The target is a DUF2917 domain-containing protein from Roseateles. Its site is a stretch of strands and neighboring loops, approached here by a nanobody.

Target sequence: MDSTITRTEITALPGSQRQQLELPASAASQLLKLRPGQRLLVQVSQGCLWLTRDGHLDDIFLPRGAQLQLQQAGNYRLGAFGPADAAVITSAL

Starting nanobody: QVQLQESGGGLVQPGGSLRLSCAASGRTSDTLLMGWFRQAPGKGREFVASIDWRTGPTDYTDSVKGRFTISRDNAKNTMYLQMNNLKPEDTATYYCARVVRIGLWLTNVYRIHWGQGTQVTVSS

Modelled complex:
Amino acid sequence: MDSTITRTEITALPGSQRQQLELPASAASQLLKLRPGQRLLVQVSQGCLWLTRDGHLDDIFLPRGAQLQLQQAGNYRLGAFGPADAAVITSAL
Amino acid sequence: QVQLQESGGGLVQPGGSLRLSCAASGRTSDTLLMGWFRQAPGKGREFVASIDWRTGPTDYTDSVKGRFTISRDNAKNTMYLQMNNLKPEDTATYYCARVVRIGLWLTNVYRIHWGQGTQVTVSS
């Protein structure tokens, strides 16, 4: 398999206050990279979210209105859980 | 510890049918919902169907509506996915998911347990 397959990737930005991520129900999950020292608040504004960190210790479901603080560096995968598109707001802390 | 065991995958011709099963071991009283996801080679994992474990309502991604039916047998702690009129684009590893409450906190954060996956291949 060619390792150059295009992937959707969102990197958490230092100093950014808010960033909205759209997660279509029919699309593959998106990759969010969290660098060491970064902290990110993830808030579900539409739909429901599944979220996992590579290594499987943080397999999480968030319904609409839920929020979660990410404090460990790593690669997180996020996707819609359910038929509705999900939307999340990420906020640098 | 809860384990999820998928079964029922295989190779079928377009238009064929398969029935997937997901048996949950351990206590399931804390289950919010269960569902099926799939992952094709080179793609991310995507939602297929879910069922509210307590009350029964079901949801489906648009591409499987009318062809796939999710159901449950609470006595056996087993969820099923009946897949009819299969198409080559349904080819994927199918994963069972179980969403559970996290312990003592009444937060809106839940844990997901994933199965190991079962392969469905629809030959063209």

Numbering runs sequentially along each chain, without an antibody scheme. The site includes target strand residues W50 and I60 to P63, and loop residues D58, D59 and F81 to P83. The structures and binding effects described here may be plausible, but all are computed and none is measured. Each step mutates the incumbent, the best design so far, which is initially the starting nanobody.

What follows from L to H at position 33 and S to K at position 50? A predicted loss. Binder L33, in CDR1, rests against target F81, while S50, in CDR2, has no steady contact. The mutant cannot be placed confidently. A polar group may suit F81 poorly, but either mutation could be responsible.

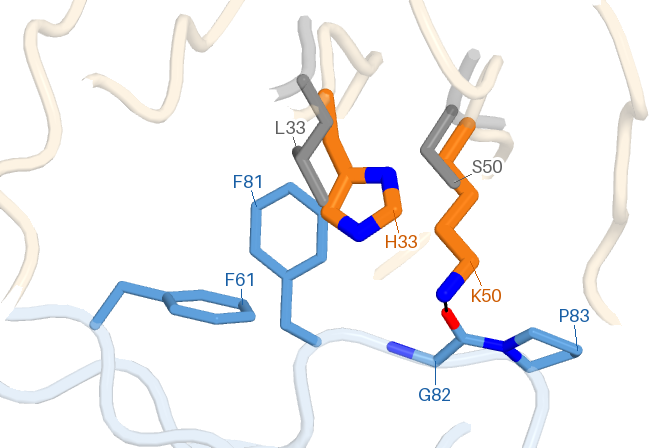
L to H at position 33 and S to K at position 50 near target F61 and F81 to P83, with old side chains gray, new ones orange and target residues blue. Here and below, any dashes link polar atoms that lie close in one sampled model; the text goes by what most predictions agree on, which may be fewer bonds.

How does D to I at position 59 fare? Predicted binding is about unchanged, so the incumbent stays. Both side chains at this CDR2 position touch target P83, suggesting little preference for charge or hydrocarbon there. Elsewhere, binder F37 loses contact with target W50.

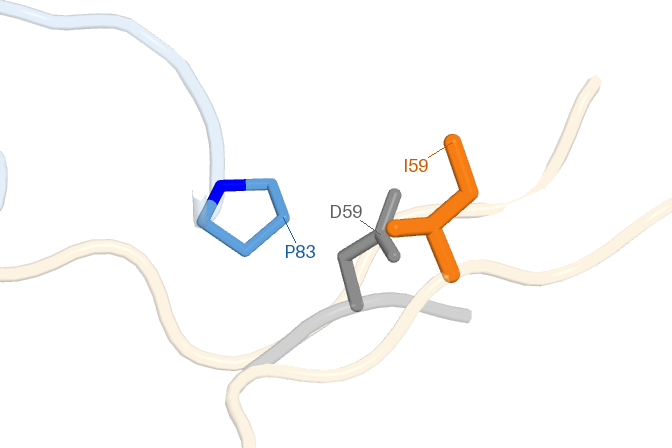
D to I at position 59, beside target P83.

What about D to Y at position 52? It is expected neither to help nor to hurt, and is not kept. Neither side chain at this CDR2 position engages the target steadily.

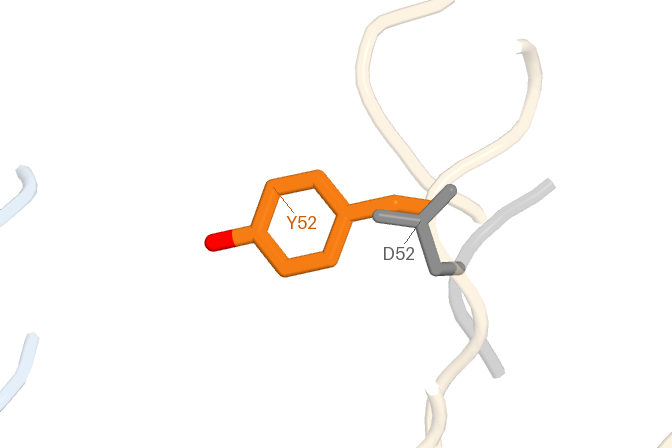
D to Y at position 52, with no target residue close enough to draw.

What comes of L to V at position 32, N to D at position 108 and I to F at position 112? Together they are expected to hurt. In the incumbent, CDR1's L32 grazes target F61. In CDR3, N108 meets target P63 and A66, and I112 nestles among target W50, D59, I60, F61 and F81. No reliable pose emerges for the mutant. Phenylalanine might crowd that cluster, but its effect is not isolated.

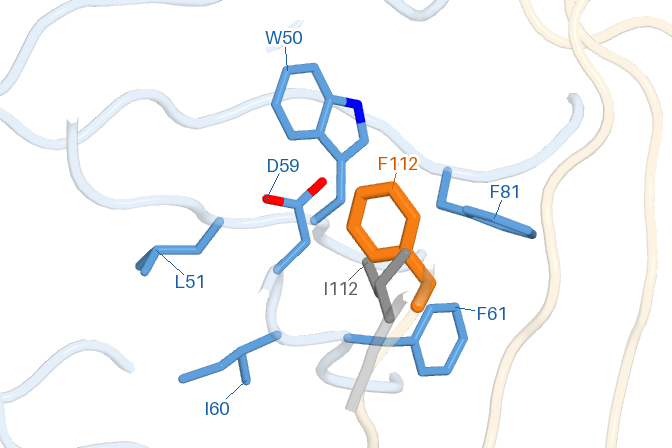
I to F at position 112, among target W50, D59, I60, F61 and F81.

Do S to F at position 29, T to D at position 55 and W to D at position 105 change anything? The prediction stays about level, and the incumbent remains. These positions, one in each CDR, lack steady target contacts before and after, which probably explains the tolerance. Binder W114 picks up a contact with target W50.

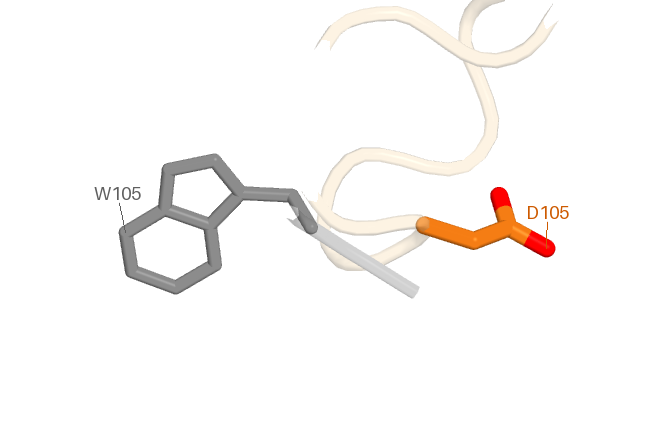
W to D at position 105, with no target residue in drawing range.

What does R to Y at position 111 do? It brings a predicted loss. CDR3's R111 only brushes target D59, and the tyrosine variant has no trustworthy pose. Losing a positive charge near an acidic loop might matter, but so light a contact explains little.

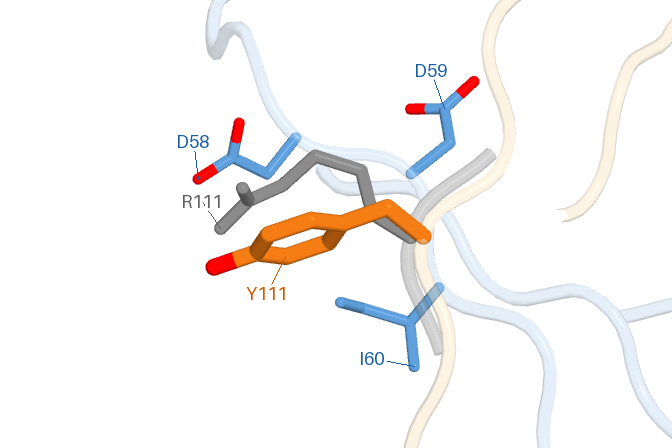
R to Y at position 111, near target D58, D59 and I60.

And Y to L at position 110? The predicted loss is large. CDR3's Y110 forms a backbone hydrogen bond with target F61 and lies against target F61 and P63, whereas the mutant's placement is uncertain. Aromatic rings pack well against phenylalanine and proline, and branched leucine may be a poor substitute.

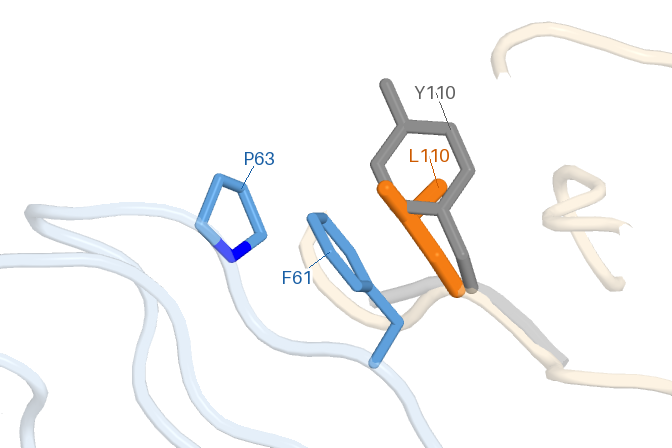
Y to L at position 110, beside target F61 and P63.

How does I to L at position 112 compare? It is expected to help, and gives a new incumbent. Leucine keeps the backbone hydrogen bond to target D59 and the packing with target W50, D59 and I60, but gives up F61 and F81. Binder W114 gains contact with target W50. The different branching may fit better, though the contacts do not clearly explain the gain.

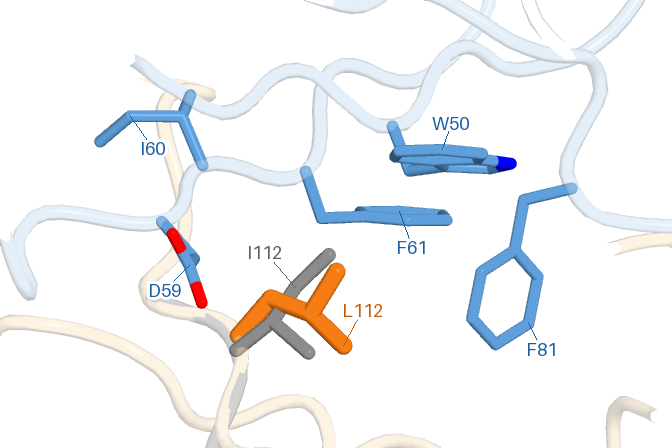
I to L at position 112, among target W50, D59, I60, F61 and F81.

What happens with V to D at position 109 and R to H at position 111? The pair is expected to hurt and is dropped. CDR3's V109 lies against target I60 and L62, while aspartate holds no steady contact. Binder H111 settles against target D58, which arginine only skimmed, and binder L112 loses target I60. A charge beside hydrophobic residues is a plausible cause, though histidine may contribute.

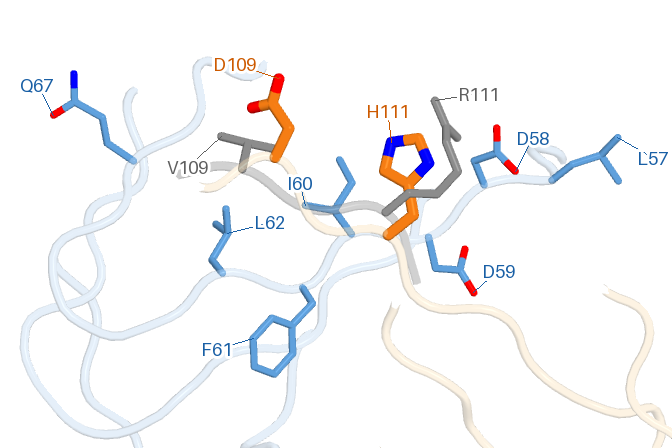
V to D at position 109 and R to H at position 111, near target L57 to L62 and Q67.

Where do D to Y at position 52, W to Y at position 105 and R to K at position 111 lead? To a predicted gain, and all three are carried forward. Binder positions 52 and 105 still have no steady contact. Where arginine made only glancing contact, K111 forms a salt bridge with target D58 and a hydrogen bond to the backbone of target L57. Lysine suits this acidic loop, but the gain belongs to the combination.

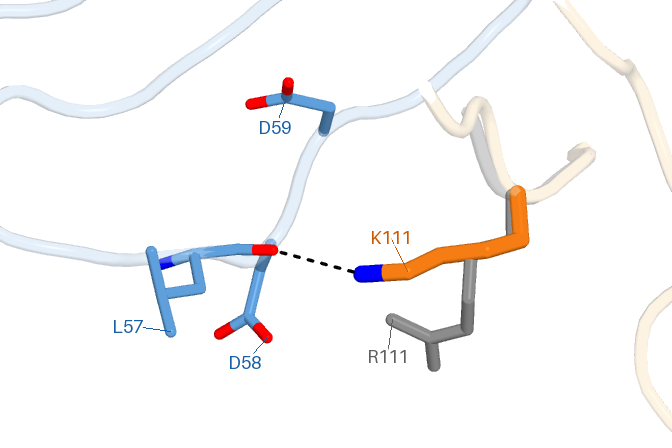
R to K at position 111, near target L57, D58 and D59.

What results from L to P at position 106 and L to I at position 112? They are expected to help, and both enter the incumbent. Binder I112 regains target F61 and F81, while CDR3's position 106 has no steady contact either way. Binder L32, R45 and K111 gain packing with target F61, W50 and D58, respectively. Binder A97 loses target F81, V109 loses target I60, and K111 loses its bond to target L57.

Since leucine earlier beat isoleucine, the preference at 112 may depend on context. Alternatively, proline may stiffen the loop enough to outweigh the reversal.

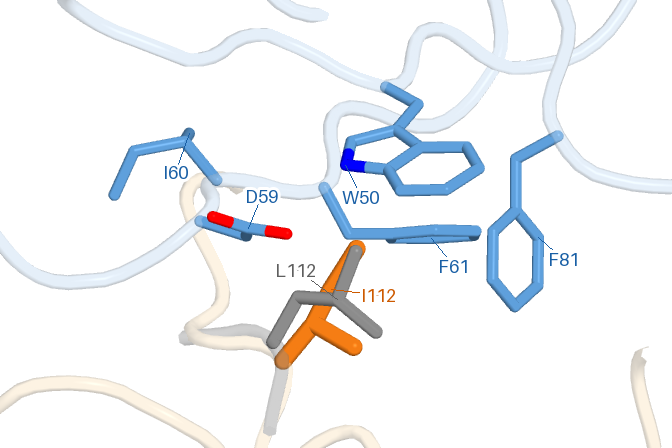
L to I at position 112, among target W50, D59, I60, F61 and F81.

How do T to S at position 55 and K to S at position 111 fare? Little change is predicted, and the incumbent stands. Binder position 55 remains disengaged. S111 gives up the salt bridge and packing with target D58 and merely grazes target D59. This suggests that neither the bridge nor a positive charge is essential here.

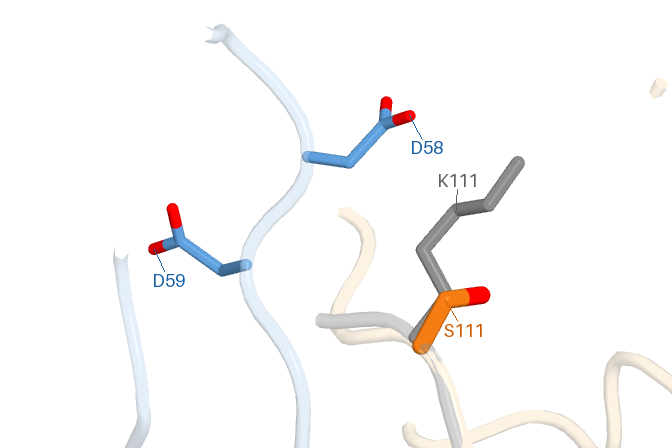
K to S at position 111, near target D58 and D59.

What is the effect of N to Y at position 108 with Y to L at position 110? A large predicted loss. The pose shifts, and binder position 108 trades target P63 and A66 for a hydrogen bond to target R7. Binder L110 retains tyrosine's contacts, but L32 loses target F61 and V109 loses target L62. Leucine at 110 was already costly alone, so touching the same partners may not mean fitting them equally well.

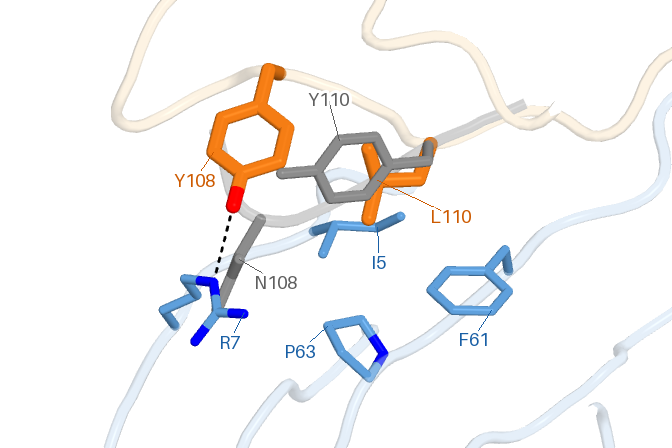
N to Y at position 108 and Y to L at position 110 near target I5, R7, F61 and P63, with the old binder laid onto the new pose.

What about Y to G at position 110? It is expected to hurt badly. The backbone hydrogen bond to target F61 survives, but packing with target F61 and P63 disappears. The binder shifts, and its N108 leaves target P63 and A66. The tyrosine side chain thus appears to help hold this stretch in place.

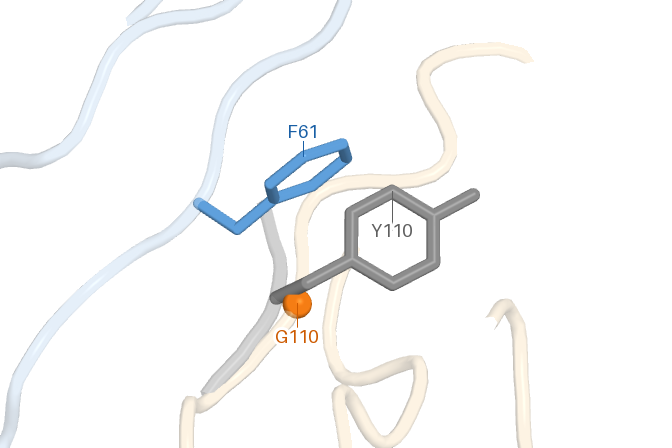
Y to G at position 110 beside target F61, with the old binder overlaid on the new pose.

Does V to T at position 100 matter? The prediction hardly moves, and the mutation is not kept. Threonine resembles valine in shape, and neither makes steady target contact from this CDR3 position.

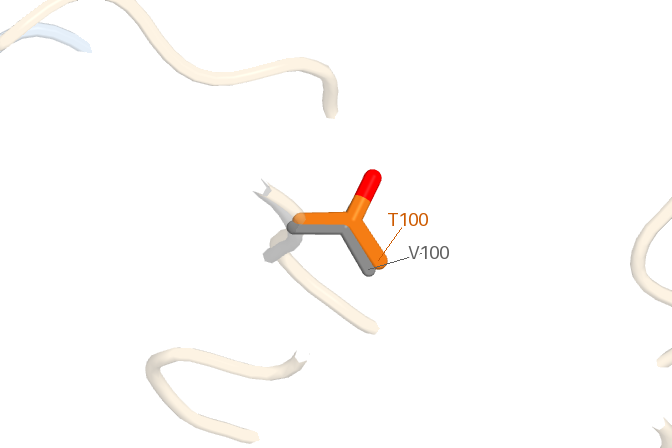
V to T at position 100, with no target residue near enough to show.

What follows from L to F at position 32, Y to L at position 110 and I to L at position 112? A large loss is predicted. Binder F32 only skims target F61, where leucine packed. Both backbone hydrogen bonds persist, but binder L110 loses target P63, and L112 loses target W50, F61 and F81. Binder V109 regains target I60, while K111 stops packing against target D58. Removing tyrosine is the likeliest cause, given its effect alone, though the other mutations may contribute.

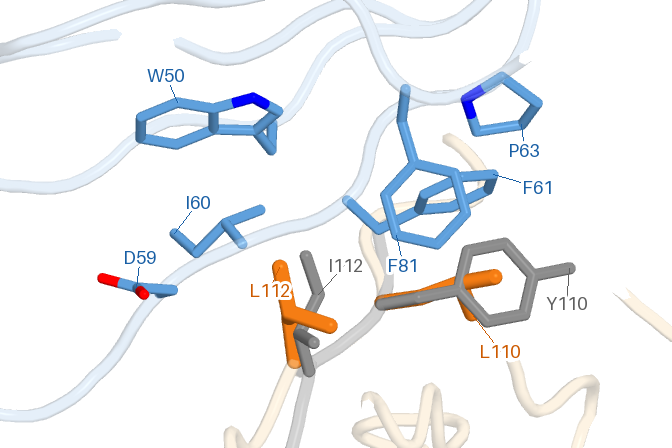
Y to L at position 110 and I to L at position 112, among target W50, D59, I60, F61, P63 and F81.

The best design overall carries D to Y at position 52, W to Y at position 105, L to P at position 106 and R to K at position 111. It shows a large predicted gain over the start, with moderate confidence in the modelled interface.

Final sequence: QVQLQESGGGLVQPGGSLRLSCAASGRTSDTLLMGWFRQAPGKGREFVASIYWRTGPTDYTDSVKGRFTISRDNAKNTMYLQMNNLKPEDTATYYCARVVRIGLYPTNVYKIHWGQGTQVTVSS

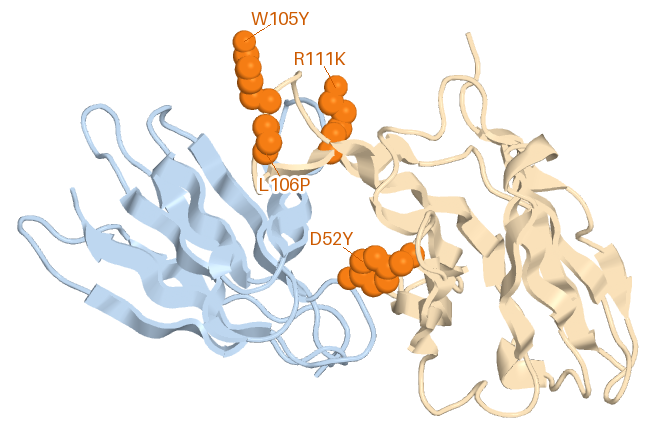
The final complex, with the target pale blue, the binder pale orange and side chains that differ from the start as orange spheres.

The predictions favor a CDR3 that pairs its backbone with target F61 and D59 through binder positions 110 and 112. The clearest preference is tyrosine at 110, against target F61 and P63. Position 112 suits isoleucine or leucine, depending on context. Binder N108 and hydrophobic V109 seem worth keeping, though they were changed only in combinations. At 111, lysine reaches target D58 and serine appears tolerated, while tyrosine is disfavored. Around this stretch, binder L32, L33, F37, V99 and W114 supply hydrophobic cover for the target's aromatic W50, F61 and F81. The predictions argue most strongly against leucine or glycine at 110, and more tentatively against histidine at 33, aspartate at 109 and phenylalanine at 112.